# A minibinder for a bacterial MGMT family protein

The binder covers a patch of a bacterial MGMT family protein where helices lie beside strands and loops. Leucine, methionine, isoleucine and proline side chains fill the middle of this surface, and lysines and arginines line its rim.

Target sequence: MKRSRTPWSTKLRPEMKPKVTTDPKGRGQMLLPTPGLVAEEISTIPFGHLLTVSGLRLRLARRFDADLTCPLMTGIFYNLVAGAAEERLEEAQPALAPYWRVIRDDGSLSPKTPGGPELQAQRLREEGHSIDQVRARLVVTNFREYLFS

Starting design, a helical minibinder of 73 residues: QEKTYTREEMILMGRFFLRWLRGFFDEEIVDDLFEDFLQDVDAFMEDPEVVELLPDTYEEDEADYLEWERENQ

Predicted complex (target, then binder):
Amino acid sequence: MKRSRTPWSTKLRPEMKPKVTTDPKGRGQMLLPTPGLVAEEISTIPFGHLLTVSGLRLRLARRFDADLTCPLMTGIFYNLVAGAAEERLEEAQPALAPYWRVIRDDGSLSPKTPGGPELQAQRLREEGHSIDQVRARLVVTNFREYLFS
Amino acid sequence: QEKTYTREEMILMGRFFLRWLRGFFDEEIVDDLFEDFLQDVDAFMEDPEVVELLPDTYEEDEADYLEWERENQ
Repeated sequence: MKRSRTPWSTKLRPEMKPKVTTDPKGRGQMLLPTPGLVAEEISTIPFGHLLTVSGLRLRLARRFDADLTCPLMTGIFYNLVAGAAEERLEEAQPALAPYWRVIRDDGSLSPKTPGGPELQAQRLREEGHSIDQVRARLVVTNFREYLFS
Repeated sequence: QEKTYTREEMILMGRFFLRWLRGFFDEEIVDDLFEDFLQDVDAFMEDPEVVELLPDTYEEDEADYLEWERENQ
């Protein structure tokens, strides 16, 4: 089997350090996260619970006394973490982090998640969640009842 | 005012933001970030928090843009 791109796990850069800086658009102090930080925070989500993308960024910002977390870097690093997790699961190894527990703010699964939204839905069903098809999107039923605070 | 951007405008805005990140991270890390951004530009264009993050002032960045064009000829 042939890979069409660089493996996700080679981009994790464990030596990268987070930074807090002034947001150039004046929104306050902004956390510049790392893949390790994102994976670490996702790993705090308990089995059967969920976190929205906004919730993930807010929790990261609070840990660093920042006002926001860079949404671009968070999105990129979430994809790295999710891709690395699926690579390991395909090799029968534990996932680096339970990325499937992170959902969009409206409760839907991203169509661009590494492995695709159907795979994420399968992992959520294994944790007891119900998944509905709402138009073109998969959505976690009653997702607010399971949000990790 | 709410604005929409072309894909090319988003790429330029992202390049300026990621160039600014060179003050914090090694060039190799920033290059990786830009490559990952380029692969998902369409997804980031649909994320209003990413659009709000990126610089949207062509006039403030015009000199940098023109210099970039000359260097990338």

All structures and binding outcomes here are predicted, and none is measured. Each round makes several substitutions in the best design so far and is compared with it. Substitutions always refer to the binder.

## The second and third helices

Round 1 changes the binder by I29R/A43P, and the predicted result is a large impairment of binding. Binder I29 originally rests against target R13 and M16, and A43 against target K112. The variant has no reliably modelled placement. Arginine may be repelled by target R13, and proline may disrupt the second helix, but the two effects cannot be separated. The starting design stands.

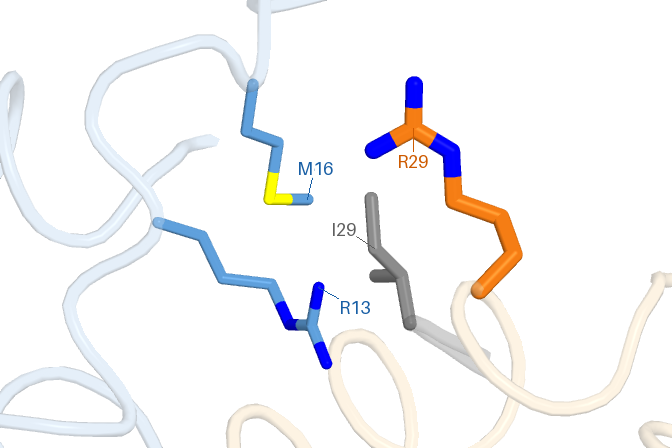
I29R near target R13 and M16, with the variant overlaid on the earlier pose, the old side chain gray, the new one orange and target residues blue. In every panel, a dashed line is a polar contact in that particular model; the description keeps to bonds found in a majority of the models.

For Q39A/E49D/L53F/E60P, in round 2, the prediction is better binding, and all four are carried forward. Binder F53 keeps the leucine's contacts with target M30, P71 and L72, reaches C70 and R27, and makes a backbone hydrogen bond to R27. Binder D49 preserves the salt bridge to target R57, while binder E52 loses a backbone hydrogen bond to target K25. Positions 39 and 60 make no lasting contact. The broader reach of the aromatic ring is a plausible, though unisolated, source of the gain.

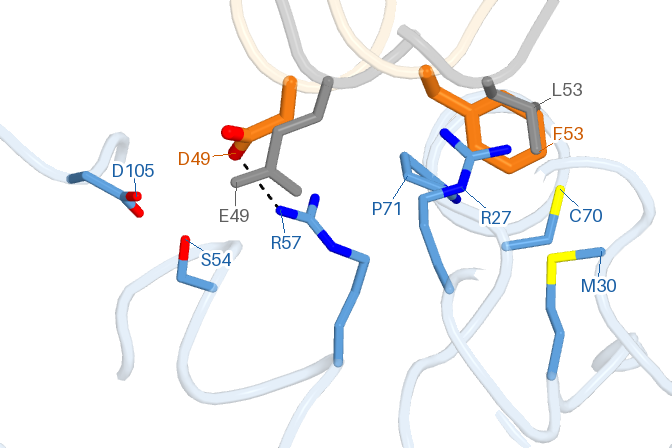
L53F and E49D among target R27, M30, R57, C70 and P71.

The binder bearing L18Y/L21I/E28W/A43L, in round 3, is expected to hold the target less well than the best design so far. Binder Y18 gives up target L72, and I21 gives up target L32 and M73. W28 trades a salt bridge with target R13 for contact with E15, while L43 still meets target K112. Thinner hydrophobic coverage by the first helix may explain the decline, and the set is dropped.

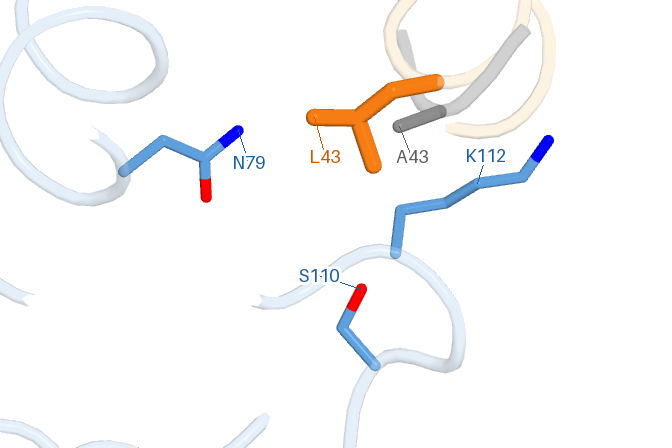
A43L beside target N79, S110 and K112.

## Around the central hydrophobic patch

Round 4 introduces F25Y/D31E/F37Y, with no net effect on predicted binding. Binder Y25 gains a hydrogen bond to the backbone of target K17 but loses contact with M73, and these changes may offset each other. Binder Y37 meets target L72 as the phenylalanine does, and position 31 stays off the interface. None is retained.

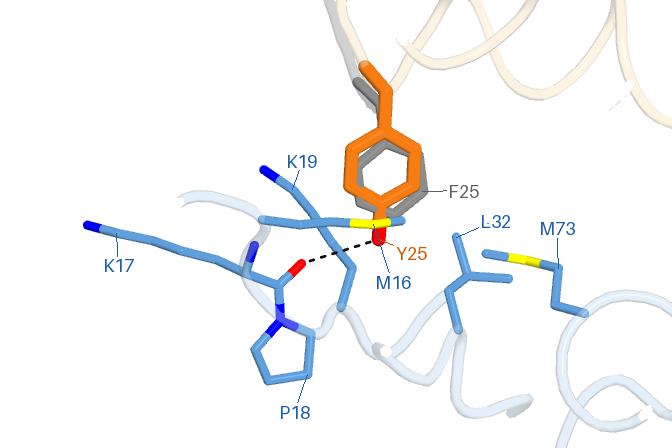
F25Y among target M16, K17, K19, L32 and M73.

For F37M/A43Q/F44W, in round 5, the computed verdict is little difference, so nothing is kept. Binder M37 still touches target L72, and W44 covers the same target residues as the phenylalanine, L72, G75 and I76. Q43 adds a hydrogen bond to target N79, but binder L18 and E46 each lose a contact. Positions 37 and 44 appear to accept more than one large hydrophobic side chain.

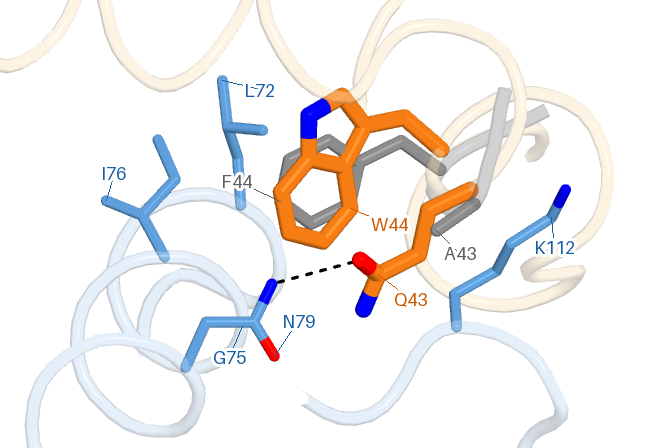
F44W and A43Q against target L72, G75, I76, N79 and K112.

With L21K/L33S/D40N, in round 6, the binder is predicted to attach far more weakly, and the variant is discarded. Beforehand, binder L21 lies against target L32 and M73, L33 against target I76 and F77, and D40 hydrogen-bonds to target N79. No dependable arrangement emerges afterward. Replacing both leucines with charged or polar side chains probably removes much of the hydrophobic match.

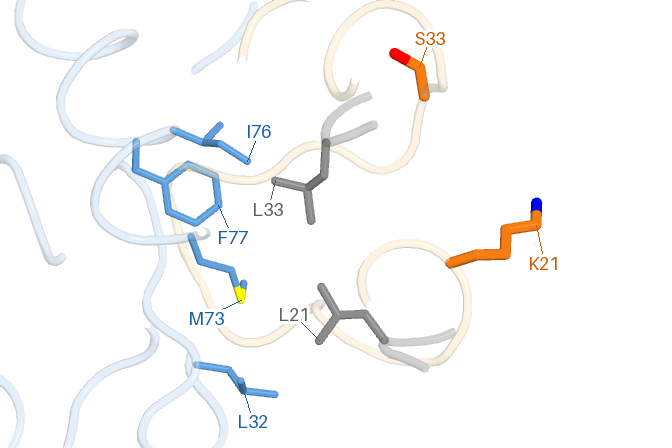
L33S and L21K overlaid on the earlier pose, near target L32, M73, I76 and F77.

Round 7 applies L18M/E46D/P55L, which enhances modelled binding and is carried forward. Binder D46 keeps the backbone hydrogen bond to target R104 and the salt bridge to R137, and adds contact with P111. The shorter acid may sit more snugly at this basic rim. Binder M18 only grazes target L72 and I76, L55 loses a faint contact with target K25, and binder T57 gains a hydrogen bond to target R27. No single substitution can be credited.

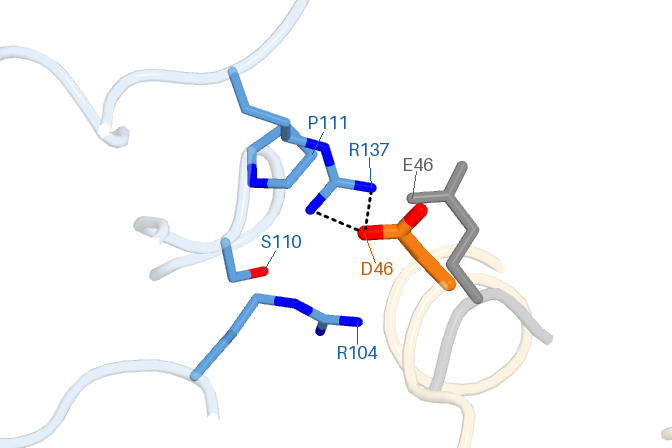
E46D beside target R104, P111 and R137.

For L21R/A43V, in round 8, the forecast is much worse binding, and the pair is set aside. Binder R21 still touches target L32 but loses M73, and neighboring W20 loses target T21. V43 keeps the contact with target K112. As with lysine earlier, a positive charge at position 21 seems ill suited to a nonpolar surface.

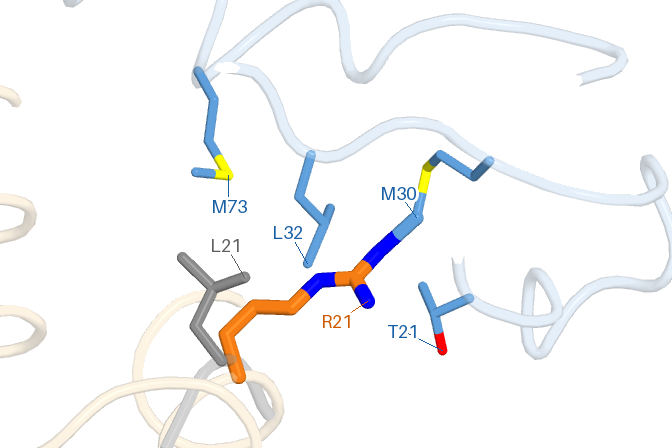
L21R among target T21, M30, L32 and M73.

## The rim of the interface

The binder carrying E28L/A43I/E59N, in round 9, is expected to bind about as well as the best design so far, which remains in place. Binder L28 loses only a marginal contact with target R13, N59 has no stable partner, and I43 meets target K112. Binder L33 slips off target I76. That isoleucine is tolerated at 43 suggests the arginine, more than the similarly branched valine, caused the preceding decline.

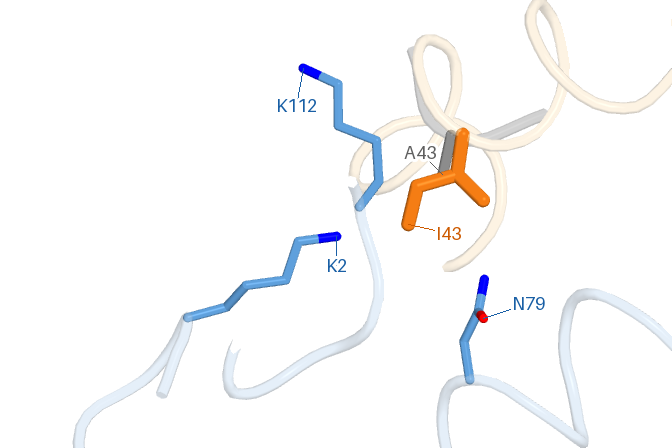
A43I near target N79 and K112.

Round 10 makes L21M/E35L/P48K/D49A, with no net change in predicted binding, and is not adopted. Binder M21 preserves the contacts with target L32 and M73, as suits a flexible nonpolar side chain. A49 forfeits the salt bridge to target R57 but also removes a negative charge near target D105, a possible compensation. K48 loses a slight contact with target R104, and L35 stays clear of the target.

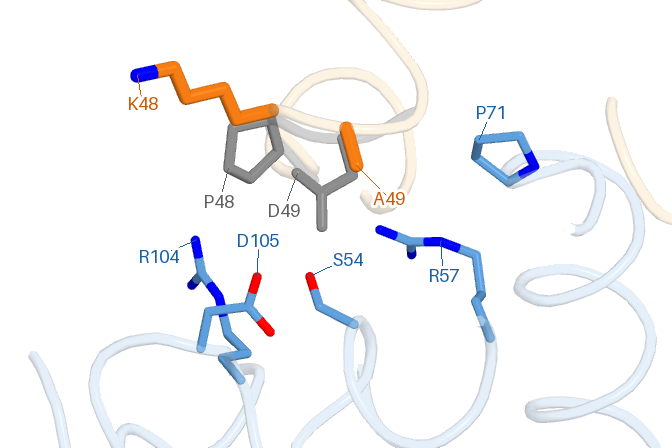
D49A and P48K near target R57, P71, R104 and D105.

## The face bordering the target's strands

For F24L/D47N/F53K, in round 11, the modelled outcome is worse binding, and the set is dropped. Binder L24 keeps target T21 but loses L32. K53 touches target P71 and L72 but no longer R27, M30 or C70. N47 picks up target K112, while binder F17 and L21 lose target C70 and L32, respectively. Removing both rings likely leaves this surface less well covered.

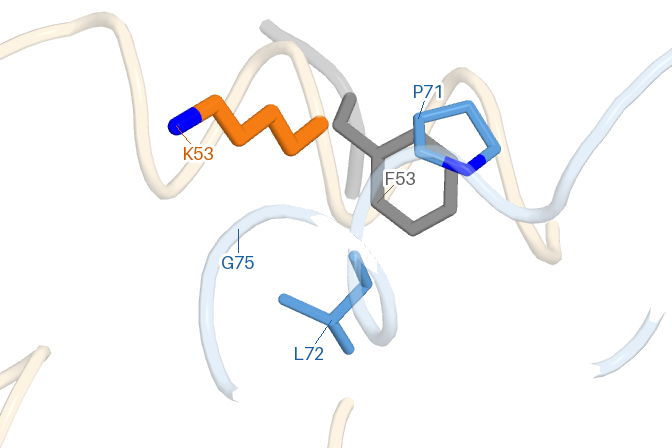
F53K near target P71, L72 and G75, with the old binder overlaid on the new pose.

With W20T/I29F/L54W, in round 12, the binder is predicted to grip far less well, and none is kept. Binder W20 spans target T21, P24, M30 and L32, whereas threonine holds none of them. F29 retains target M16 and adds R13, and W54 retains target L72. Loss of the broad indole ring is the likeliest cause, although it is not tested alone.

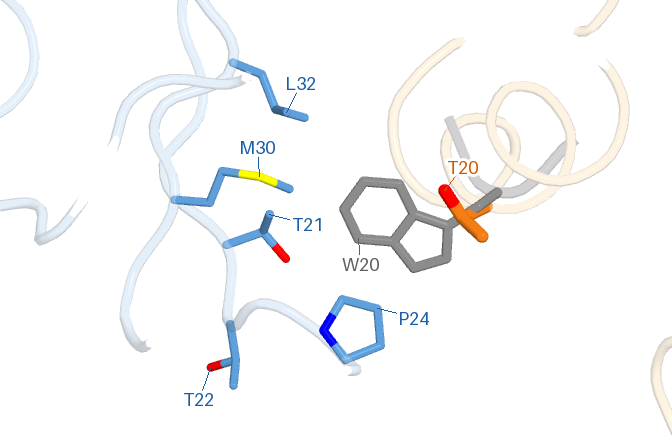
W20T facing target T21, P24, M30 and L32.

## The flanks of the hydrophobic patch

Round 13 alters the binder by L33G/F37L/D49E, severely impairing predicted binding, and is discarded. The original residues contact target I76 and F77 (binder L33), L72 (binder F37) and R57 (binder D49), but the variant finds no trustworthy placement. Since the starting design docks with glutamate at 49, suspicion falls mainly on glycine, which removes a hydrophobic side chain and tends to loosen helices.

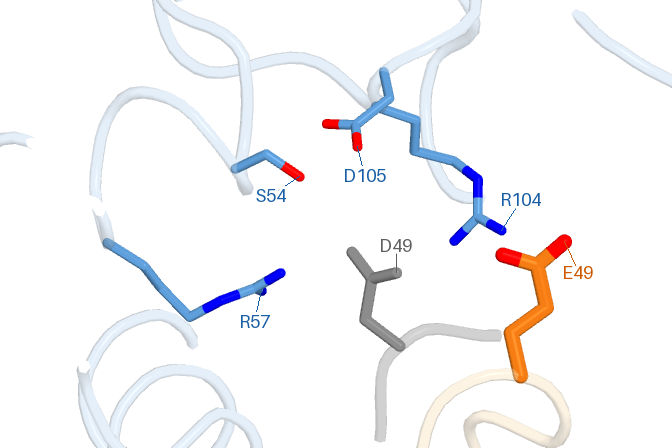
D49E overlaid on the earlier pose, near target S54, R57, R104 and D105.

For M18I/F24Y/D36A, in round 14, the prediction is essentially no difference, and the best design so far is unchanged. Binder Y24 keeps target T21 and L32 and adds a hydrogen bond to T21, while I18 settles against target L72. A36 loses the salt bridge to target K11 and most of its contact with I76. The gains and losses may cancel.

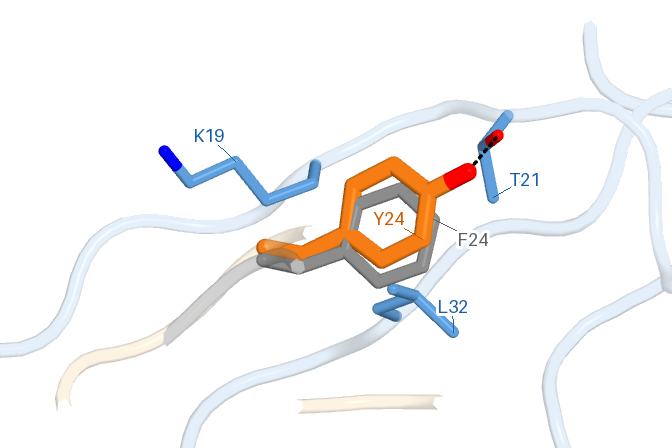
F24Y beside target K19, T21 and L32.

The binder bearing L12E/F25Y, in round 15, is expected to bind more tightly, and both substitutions are carried forward. Binder Y25 again exchanges contact with target M73 for a hydrogen bond to the K17 backbone. Position 12 has no persistent contact before or after. Binder W20 gains target D23 and F24 gains target K19, while binder D32 and L33 each lose a contact. Because F25Y also appears in a neutral round, the contacts do not fully explain this gain. The added negative charge may suit the basic rim.

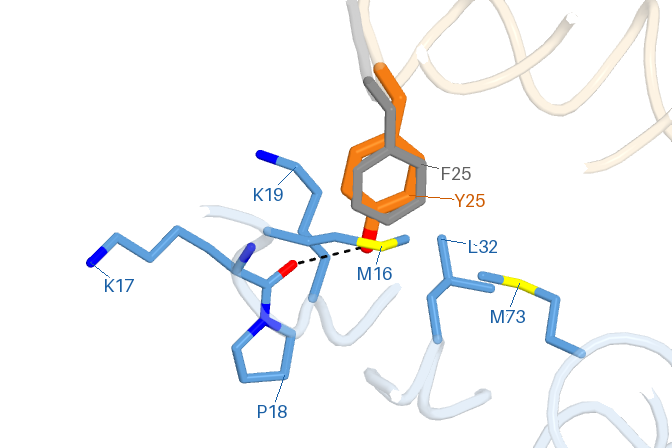
F25Y with target M16, K17, K19, L32 and M73.

Round 16 brings F24H/D36I, with no net effect on computed binding, and neither is retained. Binder H24 keeps a ring against target T21 and L32 and makes a backbone hydrogen bond to K19. I36 replaces salt bridges to target K11 and R13 with nonpolar contact across K11, I76 and L80, while binder D32 pairs with target R13. Position 36 seems able to use either the charged rim or the hydrophobic surface beside it.

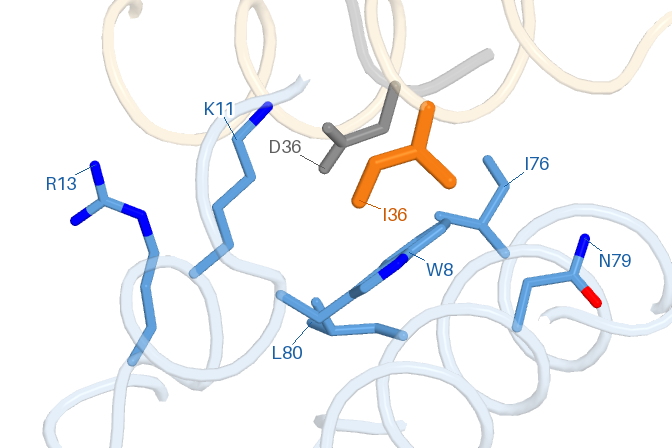
D36I among target K11, R13, I76 and L80.

## The target loop from D23 to R27

For T57N/E67R, in round 17, the model finds little difference in binding, and the pair is not kept. Binder N57 preserves the hydrogen bond to target R27 but loses the threonine's contact with P24 and K25. Binder W20 also loses target D23. Position 67 remains away from the target.

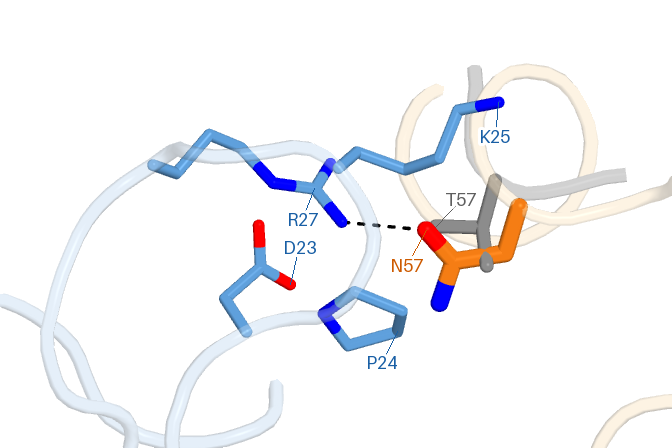
T57N beside target D23, P24, K25 and R27.

With A43G/T57N, in round 18, the binder is predicted to hold about as well as the best design so far, which stands. Binder N57 behaves as before, and G43 only brushes target K112. Binder D32 gains a salt bridge to target R13. The side chain at position 43 appears to contribute little.

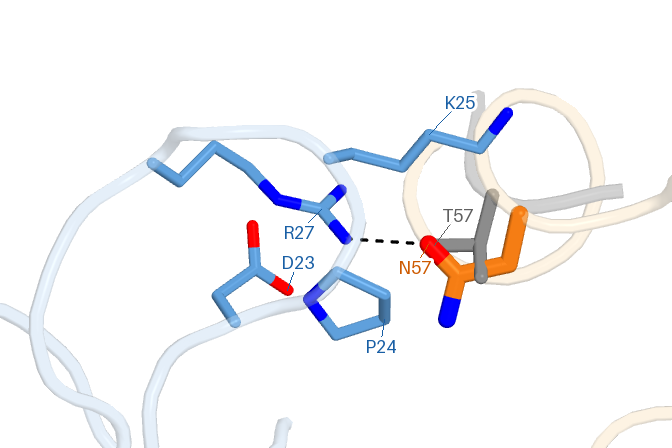
T57N near target P24, K25 and R27.

Round 19 combines F16L/I29E/T57N, leaves predicted binding about the same, and is not adopted. Binder N57 again hydrogen-bonds to target R27, L16 makes no lasting contact, and E29 keeps only a faint one with target M16. Close packing at position 29 therefore seems dispensable, at least when an acid takes its place.

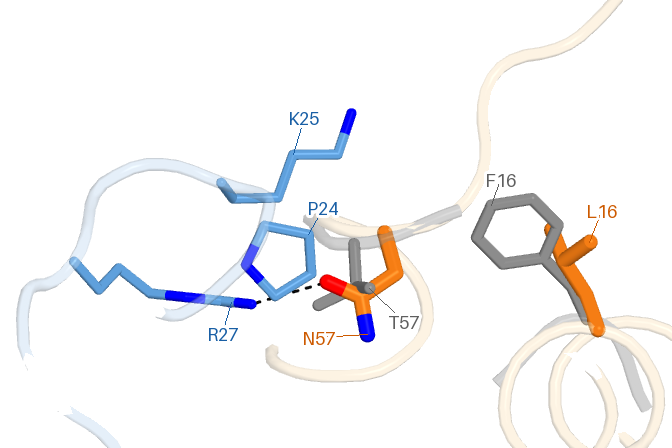
T57N and F16L, shown with target P24, K25 and R27.

## The whole interface

The best design overall comes from round 15 and carries L12E/L18M/F25Y/Q39A/E46D/E49D/L53F/P55L/E60P. It is predicted to bind far better than the starting design, with a confidently modelled interface.

Final sequence: QEKTYTREEMIEMGRFFMRWLRGFYDEEIVDDLFEDFLADVDAFMDDPDVVEFLLDTYEPDEADYLEWERENQ

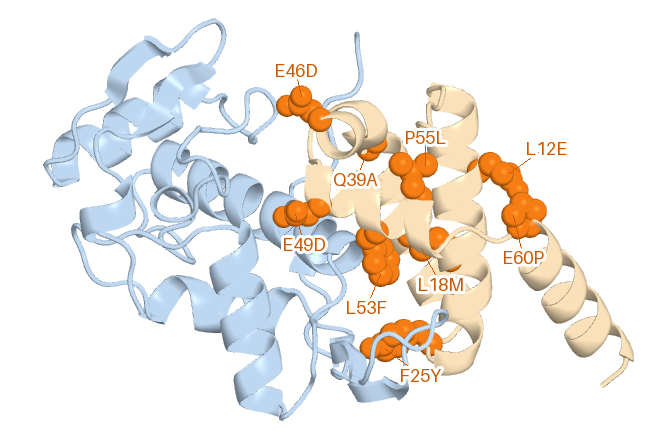
The final complex, with the target pale blue, the binder pale orange and side chains that differ from the start as orange spheres.

The predictions favor continuous hydrophobic coverage of target M30, L32 and the stretch from C70 to F77. Binder F17, W20, L21, L33, F37, F44, V50 and F53 provide it, with rings at 24 and 25 extending toward target M16, K19 and T21. Large aromatics are favored at 20 and 53, leucine or methionine at 21, and leucine at 33. Phenylalanine, tyrosine and histidine are all tolerated at 24, and positions 37 and 44 accept other bulky, largely nonpolar side chains.

At the rim, the favored design places acids at binder 36, 46 and 49 against target lysines and arginines, with hydrogen bonds from binder 25, 40 and 57. The salt bridges at 36 and 49 appear replaceable, and position 43 is permissive. Although every substitution was tested in combination, the predictions argue against positive charge at 21 or 53, small side chains at 20 or 33, and glycine at 33 or proline at 43 within the second helix.